Biochemist: The target is a mannosyl-glycoprotein endo-beta-N-acetylglucosamidase-like domain-containing protein from Bacillales.

Target sequence: MNLELTNPSILGPTRLSPEQMNLFVQSVNPHAIELATHYVAFGQYYGIRGDIAFAQALLETNYFRFTGIVQPEQNNYAGIGATGPGNPGAFFQTAEEGVLAHLQHLFAYAATEHLPSDYPLVDPRFHLVQRGSAPTWTALNGKWAVPGTTYGQTILNLYDRISKA

Starting nanobody: EVQLVESGGGVVQPGGSLRLSCAASGFAVSRNAMYWYRQAAGIERELIASIYVAGITYYVDSVKGRFTISRDNSENTMYLQMNSLRAEDTGLYYCAARVILDLFRTEKYWGQGTLVTVSS

The two are predicted to dock like this:
């Protein structure tokens, strides 16, 4: 594994190509929406590992199959605001806005810097996050997912599979 | 037209310092991610430092604490301050930028490279 061992940072360079990421998810779900380009673009803009954020999206949506409470029409790839039946979470008008919201939500957890303003703030829960409270993927345990005791580790294991495909 | 022009390479003794510059045209350094790569003979180019729009920086472990990436928005120029240079820092240094072309389309652009030789 060529990642930072044990506890990689959320902030950092996106390393995988959009083609590699899309091909991986399509090998598991042939009908998967192609979002990798957006994860790379927004990741590089915010300074977030967009490739690992893509792995998080796969975990959250079961490879874009949407087998949980979040529906595909919501464009919500991160489970933002989803708390159970009857509360499926945030709705975004476009897939691009959904990916943008995902990266903005990660920025809130990982960084204390002011959110750059070239894109509008679309994450409706950005201001509810204690800024900088999760600088690593494993620090999302119990924060992004509750109880979520292995949440970050599961993301990183999936990322490792994408990187080796 | 996007262009990146590196300068500041040269020959320096171990323990010395150099400052590399990357003059950008066709886009704003303040609004796009920018990168320094290094290529030693016989090895693939490696990312060594990056700076993002919010001012967040990244360094590979081998240069952390010795190299500093920065930018001057008024001069539209990125810099790499290299201190405590070692023989293993010898190589071609490239600047790169991931330039946002429209809503979600980006393209990566490269400079020509500037040679740094660390030798006694």
């Amino acid at each position: 594994m060529n990642l930072e061992l044990t506890n990689p940072s959320i902030l950092g360079p996106t390393r995988l190509s959009p083609e590699q990421m899309n091909l991986f998810v399509q090998s598991v779900n042939p009908h998967a929406i192609e979002l990798a380009t957006h994860y790379v673009a927004f990741g590089q803009y915010y300074g977030i590992r967009g490739d690992i954020a893509f792995a998080q999206a796969l975990l959250e949506t079961n490879y874009f199959r949407f087998t949980g409470i979040v529906q595909p029409e919501q464009n919500n790839y991160a489970g933002i605001g989803a708390t159970g039946p009857g509360n499926p979470g945030a709705f975004f008008q476009t897939a691009e806005e959904g990916v943008l919201a995902h990266l903005q939500h990660l920025f809130a957890y990982a960084a204390t810097e002011h959110l750059p303003s070239d894109y509008p703030l679309v994450d409706p829960r950005f201001h509810l996050v204690q800024r900088g409270s999760a600088p690593t993927w494993t620090a999302l345990n119990g924060k992004w997912a509750v109880p979520g005791t292995t949440y970050g580790q599961t993301i990183l294991n999936l990322y490792d599979r994408i990187s080796k495909a | 037209e996007v262009q990146l022009v590196e300068s500041g390479g040269g020959v320096v003794q171990p323990g010395g310092s150099l400052r590399l510059s990357c003059a950008a045209s066709g886009f704003a350094v303040s609004r796009n991610a920018m990168y320094w790569y290094r290529q030693a003979a016989g090895i693939e180019r490696e990312l060594i430092a990056s700076i993002y729009v919010a001012g967040i920086t990244y360094y590979v472990d081998s240069v952390k604490g010795r190299f500093t990436i920065s930018r001057d928005n008024s001069e539209n120029t990125m810099y790499l301050q290299m201190n405590s240079l070692r023989a293993e820092d010898t190589g071609l240094y490239y600047c790169a930028a991931r330039v946002i072309l429209d809503l979600f389309r980006t393209e990566k652009y490269w400079g020509q490279g500037t040679l740094v030789t660390v030798s006694s």

The structures are predicted, and each verdict on binding is computed from them rather than measured.

The first trial mutates the binder from A to S at position 54 and F to W at position 104. What happens?

Structural biologist: A54 in CDR2 rests against target F107 and P116, and F104 in CDR3 against target F42 and E96. The variant is expected to be a far weaker binder. Both residues keep their partners and tryptophan adds target H38, so contacts alone don't explain it. A polar serine may suit its hydrophobic neighbours poorly.

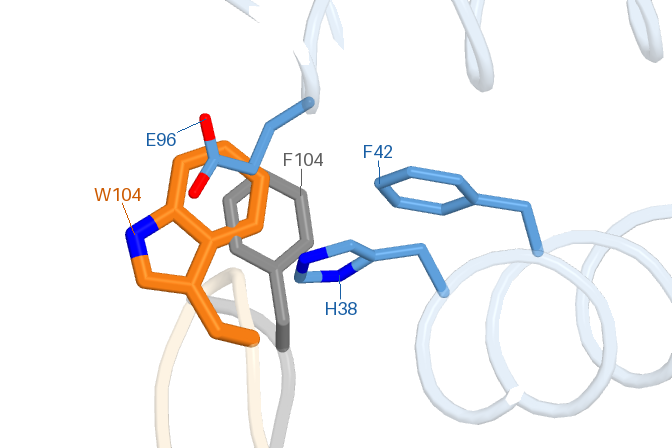
F to W at position 104, with the old side chain gray, the new one orange and target H38, F42 and E96 blue. Dashes in these pictures mark polar contacts in a single prediction; the description keeps to bonds found in a majority of the models.

Biochemist: What about R to F at position 31 and Y to V at position 58?

Structural biologist: R31 in CDR1 forms a salt bridge with target D118, while Y58 in CDR2 lies against target P13 and hydrogen-bonds to target R15. The predicted effect is strongly negative. Phenylalanine finds no stable partner and valine only grazes target L11, so lost charge pairing and lost reach may both matter.

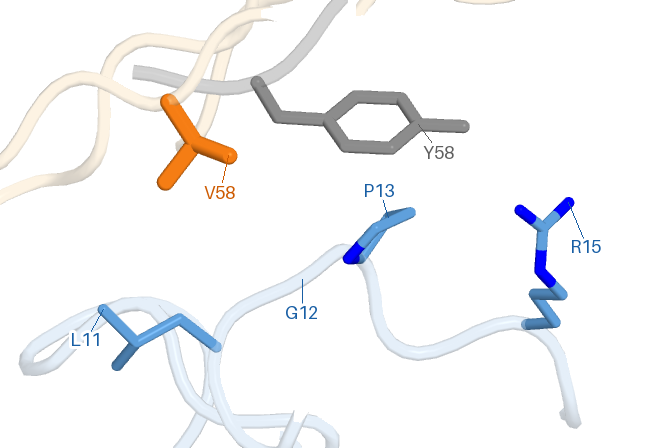
Y to V at position 58, near target L11, P13 and R15.

Biochemist: Next come Y to D at position 52, V to D at position 53 and R to G at position 98.

Structural biologist: In CDR2, Y52 contacts target Q44 and G47, and V53 contacts target Y45 and P116. R98 in CDR3 also meets target Q44. This is expected to hurt badly. The binder cannot be placed reliably, perhaps because burying carboxylates on that uncharged patch is costly.

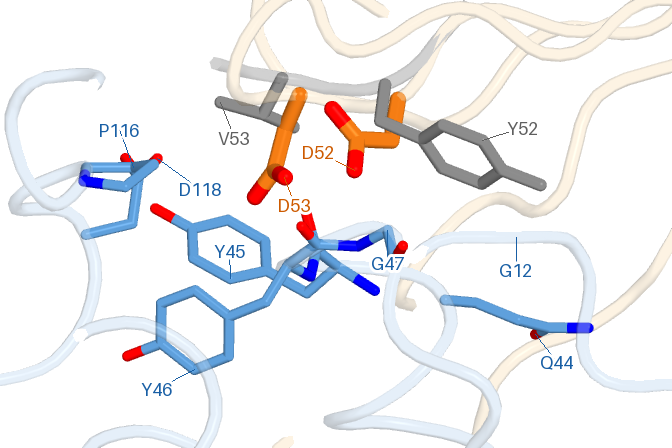
Aspartates at positions 52 and 53, overlaid on the incumbent's pose near target Q44, Y45 and P116.

Biochemist: And Y to F at position 52, I to P at position 56 and R to D at position 98?

Structural biologist: Y52 and R98 share target Q44, and I56 in CDR2 nestles among target L11, F107 and E113. A much weaker binder is expected. Those contacts nevertheless persist: aspartate hydrogen-bonds to Q44, phenylalanine adds target G12 and P13, and binder A54 gains target Y46. They don't explain the loss, though proline might strain the backbone.

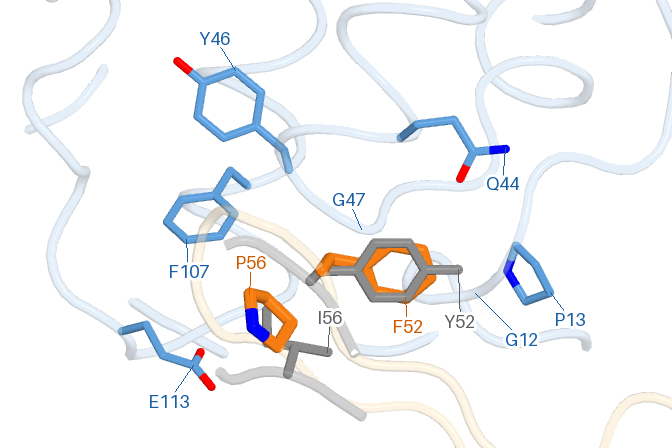
Y to F at position 52 and I to P at position 56, near target P13, Q44 and F107.

Biochemist: How do Y to K at position 58, R to K at position 98 and F to M at position 104 fare?

Structural biologist: The originals touch target P13 and R15, Q44, and F42 and E96, respectively. The predicted effect is large and negative. No dependable binding arrangement emerges, possibly because two flat aromatic rings give way to flexible chains.

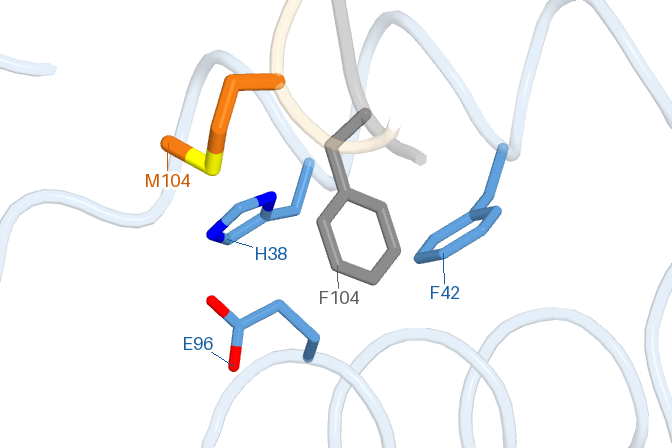
F to M at position 104, overlaid on the incumbent's pose near target H38, F42 and E96.

Biochemist: What of A to T at position 33 with V to W at position 53?

Structural biologist: A33 in CDR1 just brushes target Q44, and V53 sits against target Y45 and P116. The pair is expected to hurt severely. The binder's placement becomes uncertain; both replacements are larger, so crowding is plausible.

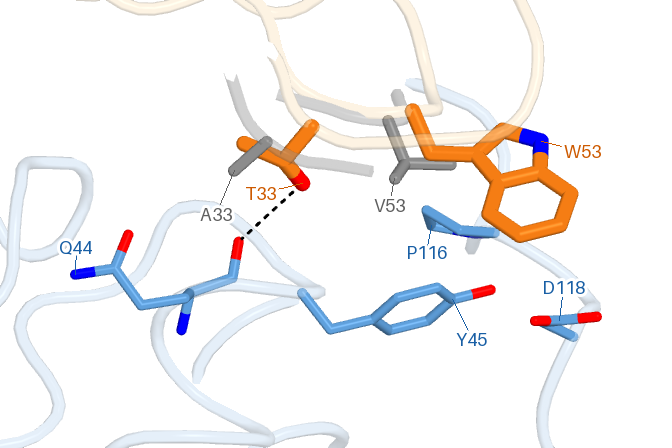
V to W at position 53 and A to T at position 33, near target Q44, Y45 and P116.

Biochemist: Then Y to K at position 58 with L to F at position 103?

Structural biologist: Y58 engages target P13 and R15, while L103 in CDR3 skims target Y119. This is expected to be a weaker binder. Lysine shifts to target L11, phenylalanine holds no lasting contact, and binder Y52 loses target Q44. A positive charge may be unwelcome near R15, although the earlier valine variant suggests that losing tyrosine matters too.

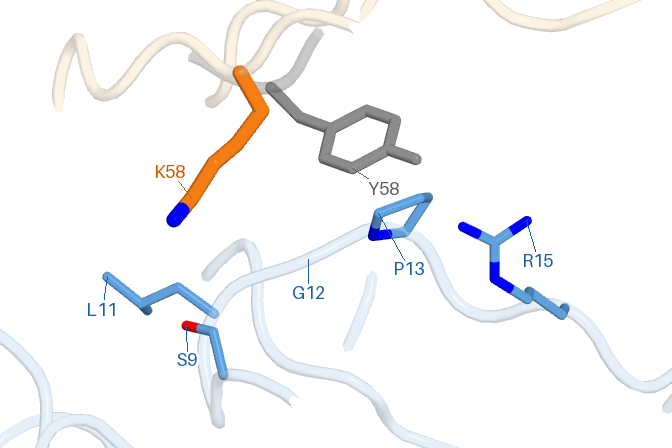
Y to K at position 58, near target L11, P13 and R15.

Biochemist: Take Y to N at position 52, V to L at position 53 and T to K at position 106.

Structural biologist: Y52 and V53 cover target Q44, G47, Y45 and P116, and T106 in CDR3 lightly touches target A41. Predicted binding is far weaker. Without a trustworthy complex, the missing ring at position 52 is only one suspect.

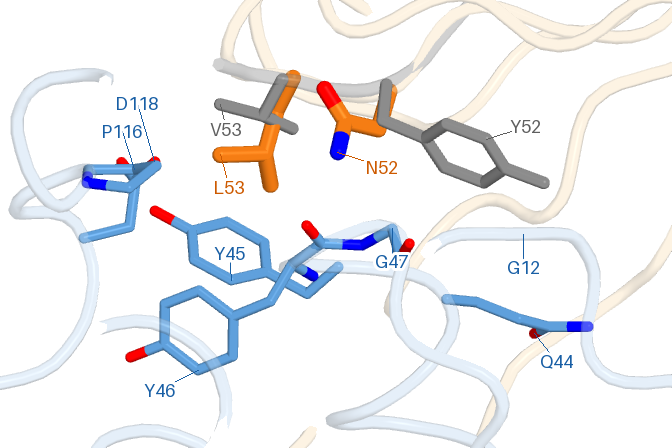
Y to N at position 52 and V to L at position 53, overlaid on the incumbent's pose near target Q44, Y45 and P116.

Biochemist: What about Y to W at position 52, I to L at position 56 and Y to L at position 58?

Structural biologist: These CDR2 residues span a surface including target Q44, F107 and P13. The predicted effect is again strongly negative, and the new contacts cannot be assigned. All three replacements are hydrophobic, which suggests this surface also demands a particular shape.

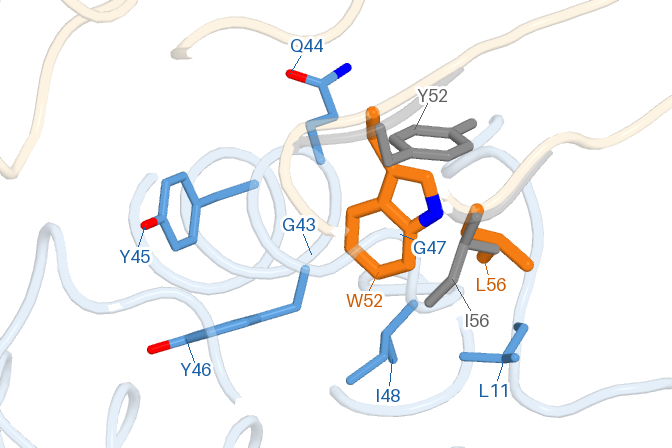
Y to W at position 52 and I to L at position 56, overlaid on the incumbent's pose near target L11, Q44 and G47.

Biochemist: And in CDR3, I to L at position 100, F to W at position 104 and R to S at position 105?

Structural biologist: In the starting design, still the incumbent, I100 grazes target Y45 and Y119, F104 meets target F42 and E96, and R105 has no regular partner. The combination is expected to help and becomes the incumbent. Leucine brushes target D118 and Y119, tryptophan keeps phenylalanine's partners, and serine stays free. The broader ring may cover that patch better, though its contribution isn't isolated. This also casts suspicion on serine 54 in the first trial.

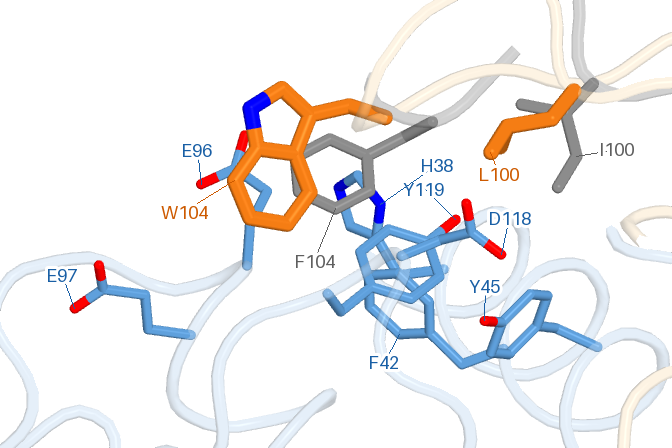
F to W at position 104 and I to L at position 100, near target F42, E96 and Y119.

Biochemist: From there, R to Y at position 98, L to I at position 100 and L to W at position 103?

Structural biologist: In the incumbent, R98 hydrogen-bonds to target Q44, L100 skims target D118 and Y119, and L103 lies against Y119 with a backbone hydrogen bond. A stronger binder is expected, so all three mutations carry forward. Tyrosine rests on Q44, isoleucine settles against Y119, and binder W104 gains target H38, although W103 has no consistent contact. Closer CDR3 packing may outweigh the lost hydrogen bonds.

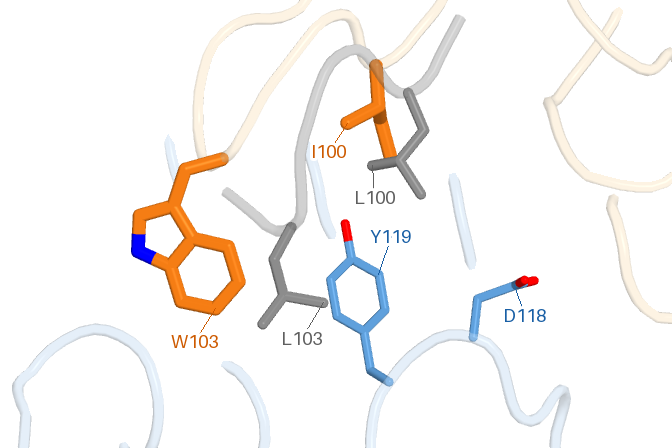
L to W at position 103 and L to I at position 100, near target D118 and Y119.

Biochemist: What follows from Y to T at position 52 and V to E at position 53?

Structural biologist: Tyrosine still touches target Q44 and G47, and valine target Y45 and P116. The change is expected to hurt greatly, leaving no convincing docked arrangement. Removing a ring and placing a charge on a nonpolar patch are both plausible causes.

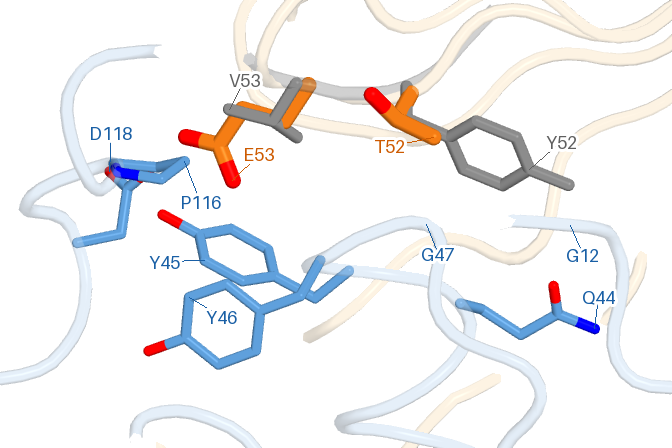
Y to T at position 52 and V to E at position 53, overlaid on the incumbent's pose near target Q44, Y45 and P116.

Biochemist: How about V to P at position 53 and S to R at position 105?

Structural biologist: V53 leans on target Y45 and P116, while S105 has no stable partner. The predicted effect is positive, making this the incumbent. Proline keeps valine's contacts, arginine stays unengaged, and binder A33 now presses against target Q44. Compact, nonpolar proline may steady the loop, but arginine could contribute too.

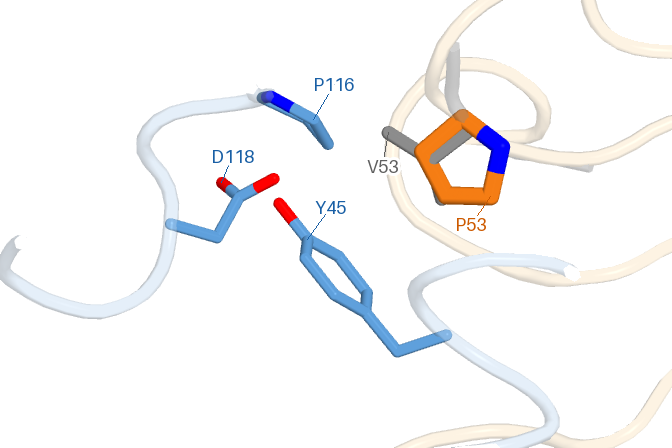
V to P at position 53, near target Y45, P116 and D118.

Biochemist: Now Y to N at position 52, Y to H at position 98 and W to A at position 104?

Structural biologist: Y52 contacts target Q44 and G47, Y98 target V40 and Q44, and W104 target T37, H38, F42 and E96. This is expected to be a far weaker binder. Its position on the target is unresolved, probably because so much aromatic surface disappears at once.

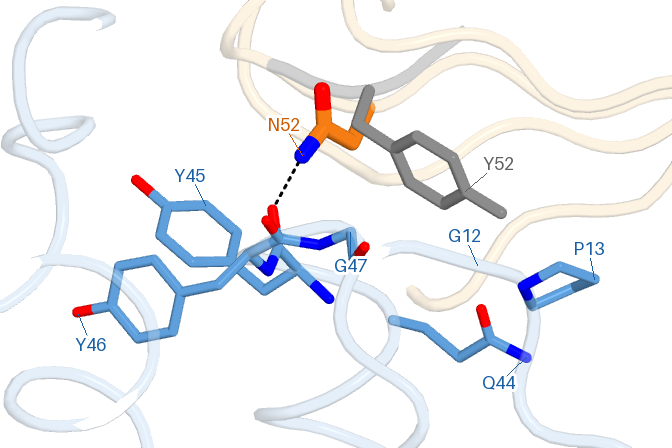
Y to N at position 52, near target P13, Q44 and G47.

Biochemist: And I to T at position 56 with T to I at position 106?

Structural biologist: I56 touches target L11, F107 and E113, while T106 grazes target A41. Predicted binding is about unchanged, so the incumbent stays. Threonine keeps only E113, isoleucine fits against A41, and binder I100 loses target Y119. The gain may offset the losses.

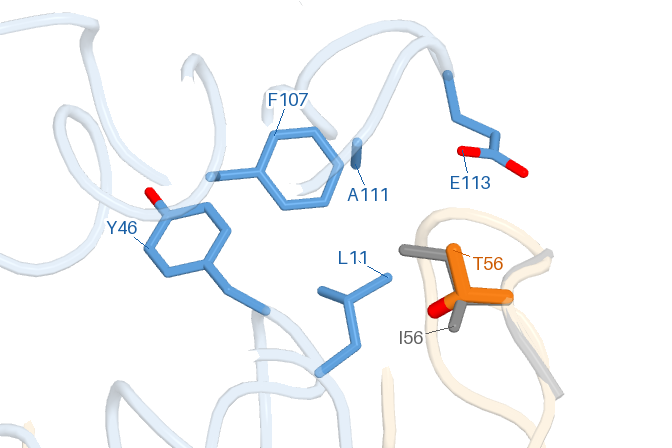
I to T at position 56, near target L11, F107 and E113.

Biochemist: Which design is best overall?

Structural biologist: The incumbent with proline 53, which is expected to be a far stronger binder than the start. Its net mutations are V to P at position 53, R to Y at position 98, L to W at position 103 and F to W at position 104.

Final sequence: EVQLVESGGGVVQPGGSLRLSCAASGFAVSRNAMYWYRQAAGIERELIASIYPAGITYYVDSVKGRFTISRDNSENTMYLQMNSLRAEDTGLYYCAAYVILDWWRTEKYWGQGTLVTVSS

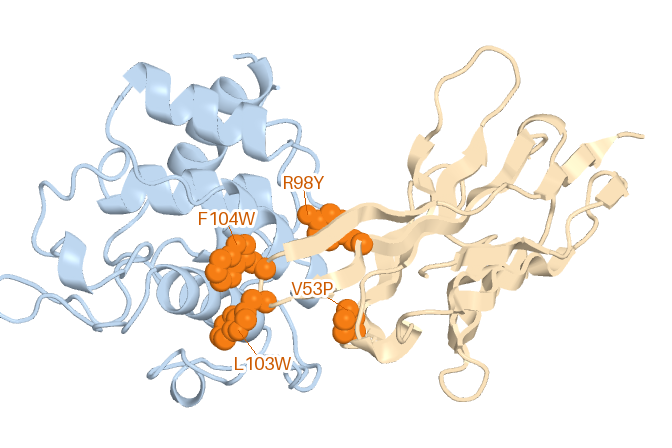
The final complex, with the target pale blue, the binder pale orange and side chains that differ from the start as orange spheres.

Biochemist: So what does this target want from a binder?

Structural biologist: The predictions favor aromatic side chains along the target helix from T37 to Y46: binder Y52 and Y98 around target Q44, and binder W104 on target H38 and F42. Compact, nonpolar P53 and A54 in the binder suit target Y45, F107 and P116. Binder I100 and W103 both meet target Y119 in the final model, and binder Y58 covers target P13. Polar support comes from binder R31 pairing with target D118 and binder Y35 hydrogen-bonding to target Q44.

They disfavor small polar residues at binder position 52, acidic or bulky ones at 53, and losing the rings at 58 or 104, while 56 and 106 show some latitude. Because every trial combines mutations, these preferences for single positions remain inferences.